Biochemist: The target is the DUF7344 domain-containing protein from Natronolimnobius: MNRTDTVHILASADRQIVLDELLVRNEELAVETLSEIVAARRHKLSPESVTETMVKQAQIRLVHEHLPTLADAGIINVSWSTQTITLCDGENTTRLLETAAELDNWPPADLQEPSRRKH

The starting nanobody, numbered sequentially along its chain, is: QVQLQESGGGVVGPGGSLRLACAFSGRISDNLLVAWFRQTPGEERDFVAAITGDGEVTSYGDFVEGRFTITRDNAKNTVNLQMNFLKPEDTADYYCAAIDERKLGPDYDYWGQGTQVTVSS

This is the structural model for those sequences.
């Protein structure tokens, strides 16, 4: 996976949230749980304040765009039979994280806190 | 059994508009998520847009950038995709598909045959 590909993967706020959550939790995640997390972080809301509409919108994008993109790049494994996701421990993930580390605002807490970036 | 038929594809210049329609045979269940996908020869299918059975939730692929609008008319058994500001990279076969919206997975149960959109100068 080349640098242009890693930059494209990181160009989505939703995909950045997915990567951050998988790294921080270091565990298998359910698609439904991840949808709630993405909705909450994109809207800067507590999980209890996120509406069903927000979660469904995030879920549609995850299932049909973001999870396939990450899986095709070898960054995650998705089991549709159990509806669960894990981070791949491989060269492509390492390269992606190295590229992400060059960003001033990685990990993406900026999506929840506008001033999180350096001043 | 639900059958889907796309229409409205064609040839248009850059910056032009097209309106795609997905017609359903029989009544659309309000439990069906309807989506548009596109595919260029030799590439994977791209997610374009989706709309829930009640029409209240819409979602779009990142590349859409506000240029497309999906709408649903359950009384007419149709789902439409208004495509504005078309670019050469929008050239593809466009497919509508449907799935029970309670399912979590990429495998849609119903597919149309596709309609070609060509954007060229």
């Amino acid at each position: 996976m080349n640098r242009t590909d890693t930059v494209h993967i990181l160009a989505s706020a939703d995909r950045q949230i997915v990567l951050d959550e998988l790294l921080v939790r270091n565990e298998e995640l359910a698609v439904e749980t991840l949808s709630e997390i993405v909705a909450a972080r994109r809207h800067k809301l507590s999980p209890e304040s996120v509406t069903e509409t927000m979660v469904k919108q995030a879920q549609i994008r995850l299932v049909h765009e973001h999870l396939p993109t990450l899986a095709d790049a070898g960054i995650i494994n998705v089991s549709w039979s159990t509806q669960t996701i894990t981070l791949c421990d491989g060269e492509n993930t390492t390269r992606l994280l190295e590229t992400a580390a060059e960003l001033d605002n990685w990990p993406p807490a900026d999506l929840q806190e506008p001033s999180r970036r350096k001043h | 059994q639900v059958q889907l038929q796309e229409s409205g594809g064609g040839v248009v210049g850059p910056g032009g508009s097209l309106r795609l329609a997905c017609a359903f045979s029989g009544r659309i269940s309000d439990n069906l998520l309807v989506a548009w996908f596109r595919q260029t020869p030799g590439e994977e299918r791209d997610f374009v847009a989706a709309i829930t059975g009640d029409g209240e939730v819409t979602s779009y692929g990142d590349f859409v950038e506000g240029r497309f609008t999906i709408t649903r008319d359950n009384a007419k058994n149709t789902v439409n995709l208004q495509m504005n500001f078309l670019k050469p990279e929008d050239t593809a076969d466009y497919y509508c598909a449907a799935i029970d919206e309670r399912k979590l997975g990429p495998d849609y149960d119903y597919w149309g045959q596709g309609t070609q959109v060509t954007v060229s100068s």

Structural biologist: All structures and binding changes here come from a computational model's assessment of each variant's interface, and none is measured.

Biochemist: What happens with L33W+P106V in the binder?

Structural biologist: The modelled interface deteriorates sharply. In CDR1, W33 rests against target I60, which the leucine only brushes. In CDR3, however, V106 barely reaches target W80, where the proline sits snugly. Losing that ring-against-ring fit may be costly, though tryptophan's bulk could also contribute. The starting design remains the baseline.

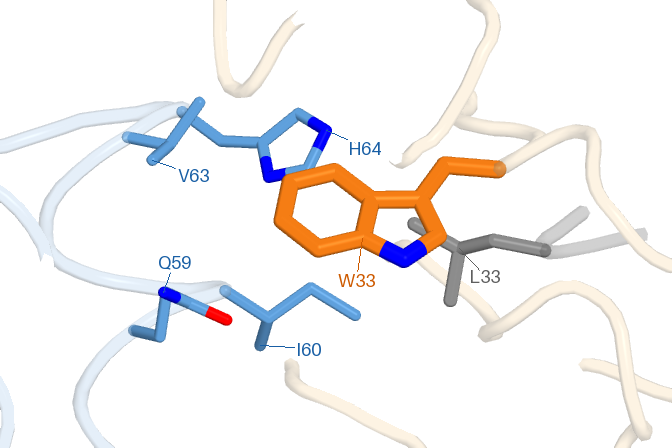
L33W is shown with target I60 and H64, with the old side chain gray, the new one orange and target residues blue. In every panel, a dashed line is a polar contact in that particular model; the discussion ignores those that don't recur across predictions.

Biochemist: How about G105S+Y108S, both in CDR3?

Structural biologist: This pair is predicted to strengthen binding. S105, like the glycine, only grazes target V63, H64 and W80, while S108 gives up the tyrosine's hydrogen bond and packing with H64. Elsewhere, binder I99 now meets H64, binder E101 forms a salt bridge with target K56, and binder K103 gains a backbone hydrogen bond to target Q83. The loop may settle better, through either change. This becomes the baseline.

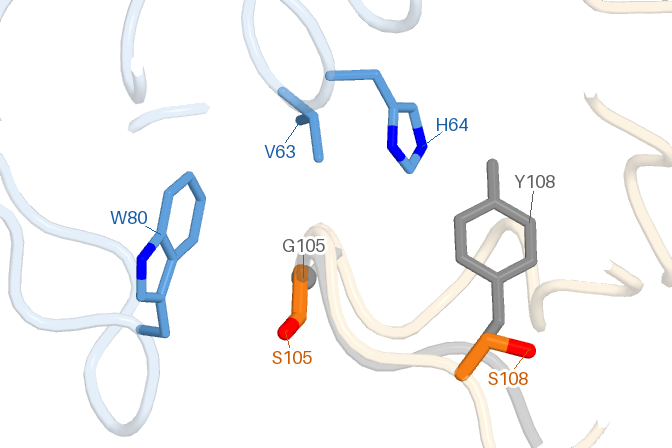
G105S+Y108S is shown with target V63, H64 and W80.

Biochemist: On that baseline, what does L33I+V57I do?

Structural biologist: It is predicted to be very damaging. Binder L33 now lies against target I60, but isoleucine hardly reaches it. In CDR2, I57 keeps the valine's contact with target K56 and loses Q57. Both changes preserve hydrophobicity, so side-chain shape seems to matter.

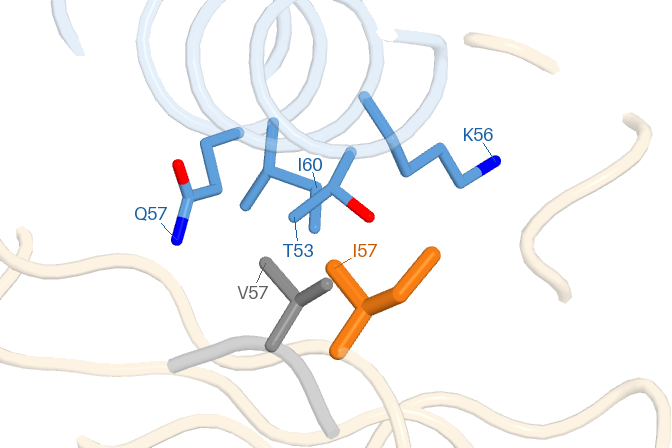
V57I is shown with target T53, K56, Q57 and I60.

Biochemist: And I99R+L104M?

Structural biologist: Predicted binding weakens. Binder R99 still leans on target H64 and adds a hydrogen bond to it. Binder L104 fits against target Q59 and Q83, whereas methionine retains only Q59. The new bond apparently cannot offset the lost packing or the cost of placing a charge at the interface.

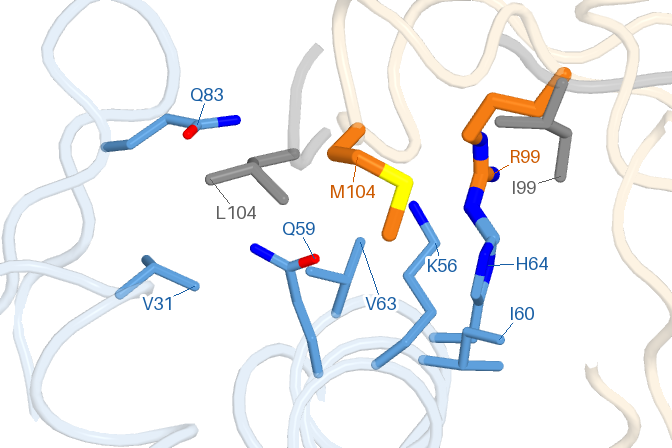
I99R+L104M is shown with target Q59, H64 and Q83.

Biochemist: What about R102D+L104E?

Structural biologist: The modelled interface deteriorates severely, and the binder can no longer be placed reliably. In the baseline, binder R102 only skims target Q83, while L104 supplies packing there. Adding acidic groups against an already acidic target may be unfavorable, but there are no trustworthy new contacts to check.

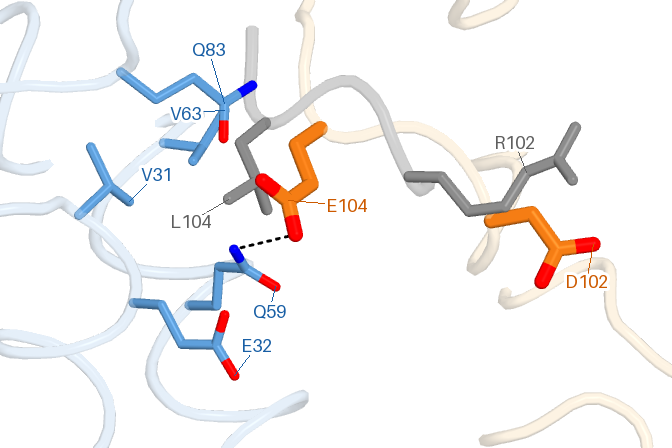
R102D+L104E is shown with target E32, Q59 and Q83.

Biochemist: How does V57H+I99L fare?

Structural biologist: It is predicted to weaken binding greatly. Binder H57 touches target T53 and K56 but loses the valine's contact with Q57. Binder L99 meets target H64 as isoleucine does, and binder S105 gains packing against target W80. Losing Q57 echoes the V57I design, although neither design isolates that position.

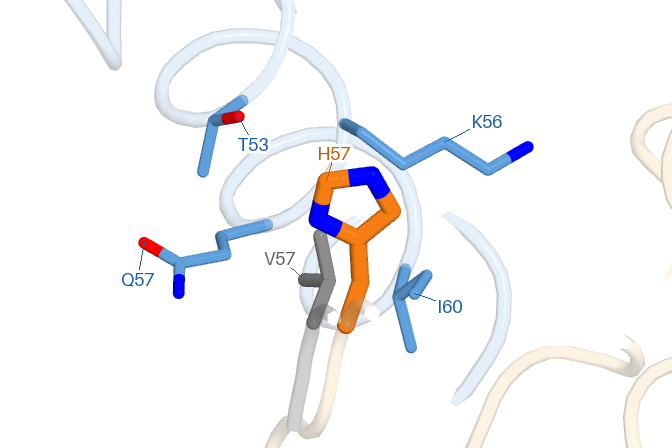
V57H is shown with target T53, K56 and Q57.

Biochemist: What comes of K103T+L104H?

Structural biologist: The model finds it strongly damaging. Binder T103 preserves the backbone hydrogen bond to target Q83. Binder H104 hydrogen-bonds to target Q59 and lies against Q59, V63 and W80, but gives up the leucine's packing with Q83. A polar ring may suit this spot poorly, though the contacts alone do not explain so large a drop.

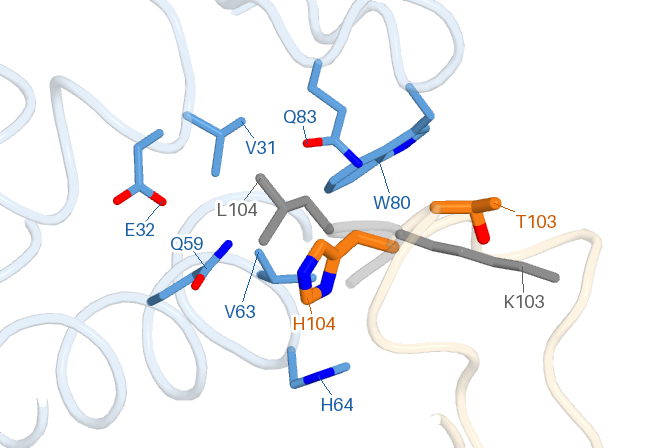
K103T+L104H is shown with target Q59, V63, W80 and Q83.

Biochemist: And R102Y+L104F?

Structural biologist: Predicted binding is much weaker. Binder Y102 lacks even the arginine's light touch on target Q83. Binder F104 keeps Q83 but trades target Q59 for V63 and W80, and the backbone hydrogen bond from binder K103 disappears. The aromatic rings may push the loop out of position.

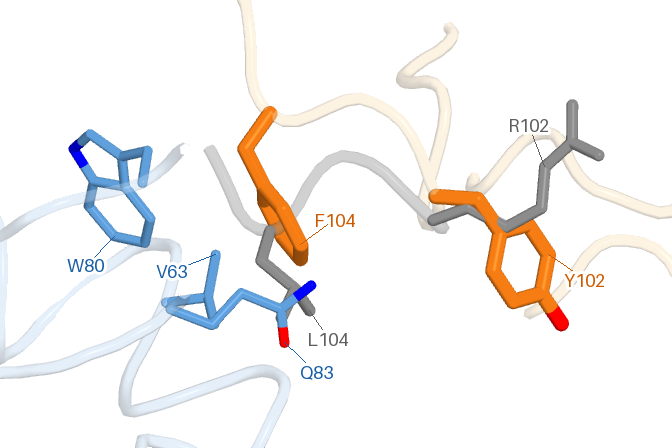
R102Y+L104F is shown with target V63, W80 and Q83, with the old binder laid onto the new pose.

Biochemist: What does I99N+L104Y give?

Structural biologist: The modelled interface deteriorates. Binder Y104 keeps the packing with target Q59 and Q83 and adds a hydrogen bond to Q59. But binder N99 lets go of target H64, and the salt bridge from binder E101 to target K56 is lost. New contacts from binder L33 to H64 and binder P106 to target P68 apparently do not compensate.

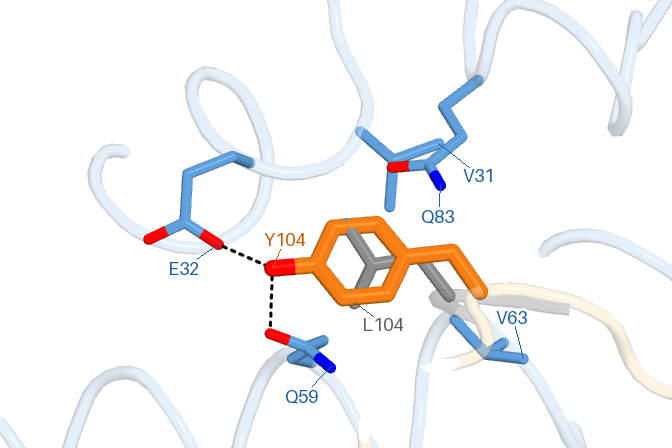
L104Y is shown with target Q59, V63 and Q83.

Biochemist: How about A50L+L104S?

Structural biologist: It is predicted to be tolerated, with little net change, but the binder docks differently. In CDR2, position 50 swaps a faint contact with target I60 for one with H64. Binder S104 leaves target Q59 and Q83, hydrogen-bonds to the backbone of target R41 and R42, rests on R42 and makes a backbone hydrogen bond to target K44. That says little about serine in the original orientation, and the baseline stays.

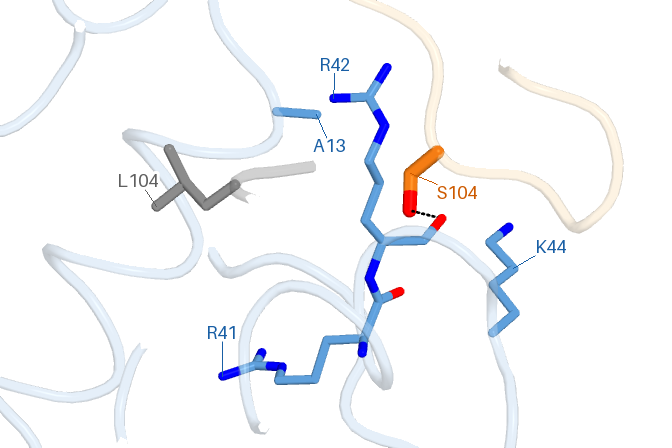
L104S is shown with target R41, R42 and K44, with the old binder laid onto the new pose.

Biochemist: What happens with V57R+L104M?

Structural biologist: The prediction is heavily damaging, with no dependable binding arrangement. The baseline's valine packs against target K56 and Q57, and an arginine there might crowd the helix or repel that lysine. L104M also appears in a design that still docks, which casts suspicion on V57R without isolating it.

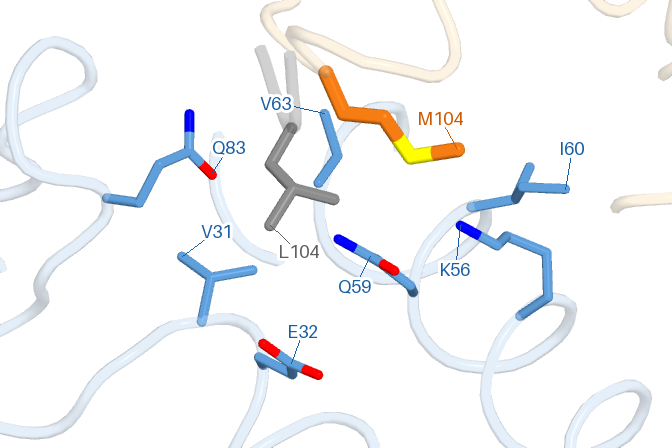
L104M is shown with target Q59, V63 and Q83.

Biochemist: And A50R+I99L?

Structural biologist: Binding is predicted to weaken drastically, and the model settles on no clear orientation. Binder A50 sits just within reach of target I60, so a long, charged replacement may not fit. Leucine at binder position 99 keeps the contact with target H64 in an earlier design, but that one also fares badly, so neither change is cleared.

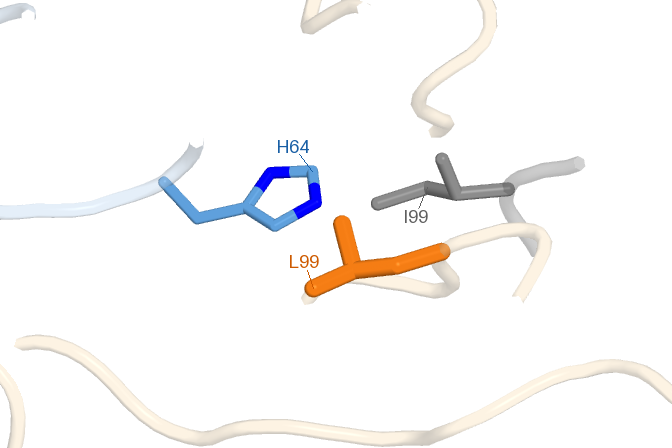
I99L is shown with target H64.

Biochemist: What about L33I+S59W?

Structural biologist: The modelled interface deteriorates and the binder shifts. Both positions still meet target I60, and W59 in CDR2 also reaches target Q57. Binder F47 exchanges target H64 for R61, binder V57 loses target K56, and binder D46 approaches the similarly charged target E65. Making room for tryptophan may disturb the surrounding fit.

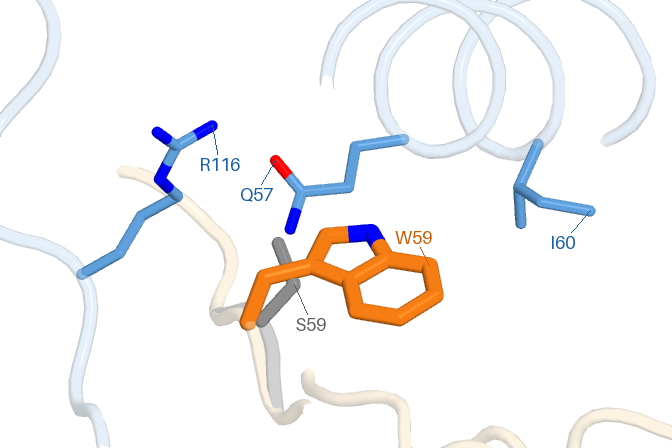
S59W is shown with target Q57 and I60, with the old binder laid onto the new pose.

Biochemist: How does L33F+L104N turn out?

Structural biologist: It is predicted to be highly damaging, leaving the docking uncertain. The baseline's leucines cover target I60 from position 33 and target Q59 and Q83 from position 104. A larger ring at one and a polar amide at the other could each spoil that packing.

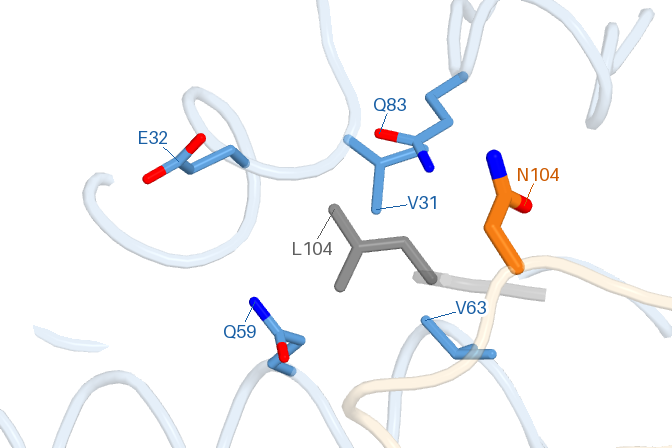
L104N is shown with target Q59 and Q83, with the variant laid onto the earlier design's pose.

Biochemist: What does S59A+S105T do?

Structural biologist: The modelled interface improves. Binder A59 lies against target I60 as serine does, and binder T105 still only brushes target V63, H64 and W80, so the contacts do not explain the gain. Alanine may better match the nonpolar I60, or threonine's branching may steady CDR3. Both changes join Y108S in the new baseline.

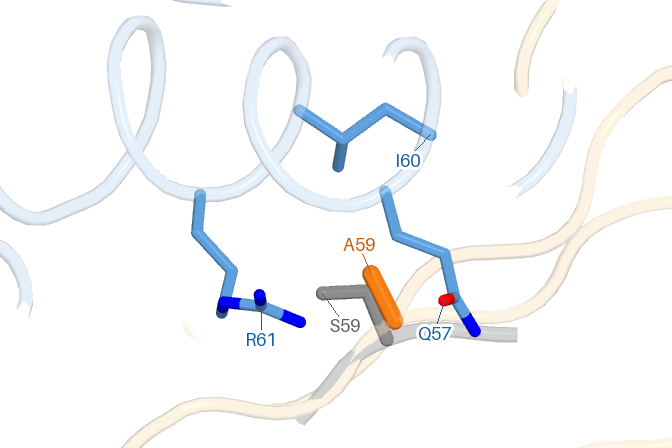
S59A is shown with target Q57, I60 and R61.

Biochemist: And A59S+T105G from there?

Structural biologist: Restoring these starting residues is predicted to weaken binding. Binder S59 keeps target I60 and adds a hydrogen bond to the backbone of target Q57, while G105 makes the same glancing contacts as threonine. However, binder V57 loses target T53, and binder K103 loses its backbone bond to target Q83. Glycine may loosen the loop, but its effect cannot be separated from serine's.

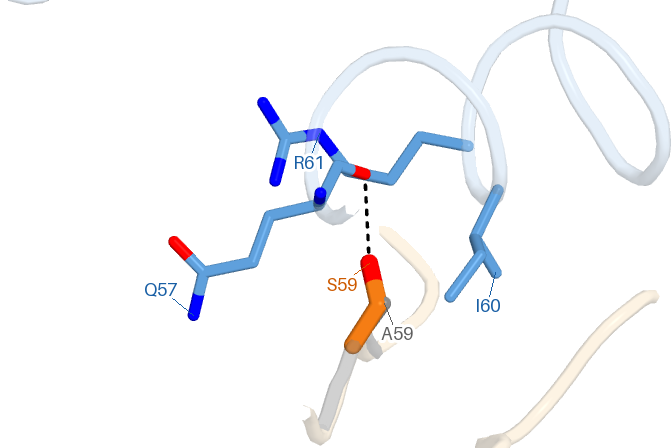
A59S is shown with target Q57, I60 and R61.

Biochemist: What about T52W+L104N?

Structural biologist: The modelled interface deteriorates greatly, with no credible placement of the binder. In the baseline, T52 in CDR2 rests against target K56, and L104 against target Q59 and Q83. Both designs containing L104N lose a reliable orientation, suggesting asparagine is unsuitable, although each also introduces a bulky aromatic residue.

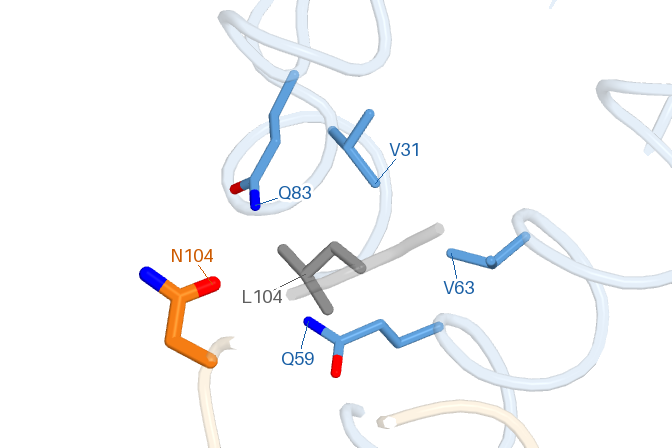
L104N is shown with target Q59 and Q83, with the variant laid onto the earlier design's pose.

Biochemist: Which design is best overall?

Structural biologist: It carries S59A+G105T+Y108S relative to the start, and its modelled interface is confident and far better. Its sequence is: QVQLQESGGGVVGPGGSLRLACAFSGRISDNLLVAWFRQTPGEERDFVAAITGDGEVTAYGDFVEGRFTITRDNAKNTVNLQMNFLKPEDTADYYCAAIDERKLTPDSDYWGQGTQVTVSS

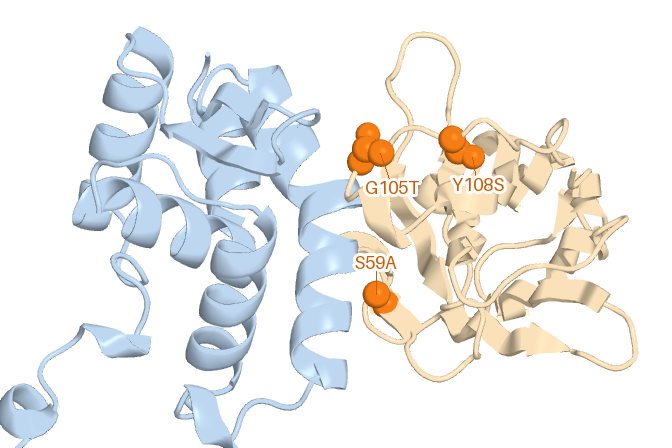
The final complex is shown with the target pale blue, the binder pale orange and side chains that differ from the start as orange spheres.

Biochemist: So what does this target want from a binder?

Structural biologist: The predictions favor closely fitting, mostly nonpolar side chains along the target's helix. Binder L33, F47 and A59 cover target I60, while binder F37, F47 and I99 meet target H64. Binder T52 and V57 lie against target K56, which also pairs with the charge of binder E101. In CDR3, L104 spans target Q59 and Q83, and P106 rests on target W80. Backbone hydrogen bonds link binder T58, D62 and K103 to target Q57, E65 and Q83, respectively.

They also favor small residues at binder positions 59 and 108, with threonine at 105. They argue against extra bulk at 33, 52, 57 and 59, arginine at 50, polar replacements at 99 and acidic ones at 102 and 104. No design replacing L104 improves on its baseline, and an added hydrogen bond often accompanies weaker predicted binding. Because the changes come in pairs, these preferences for individual positions remain inferences.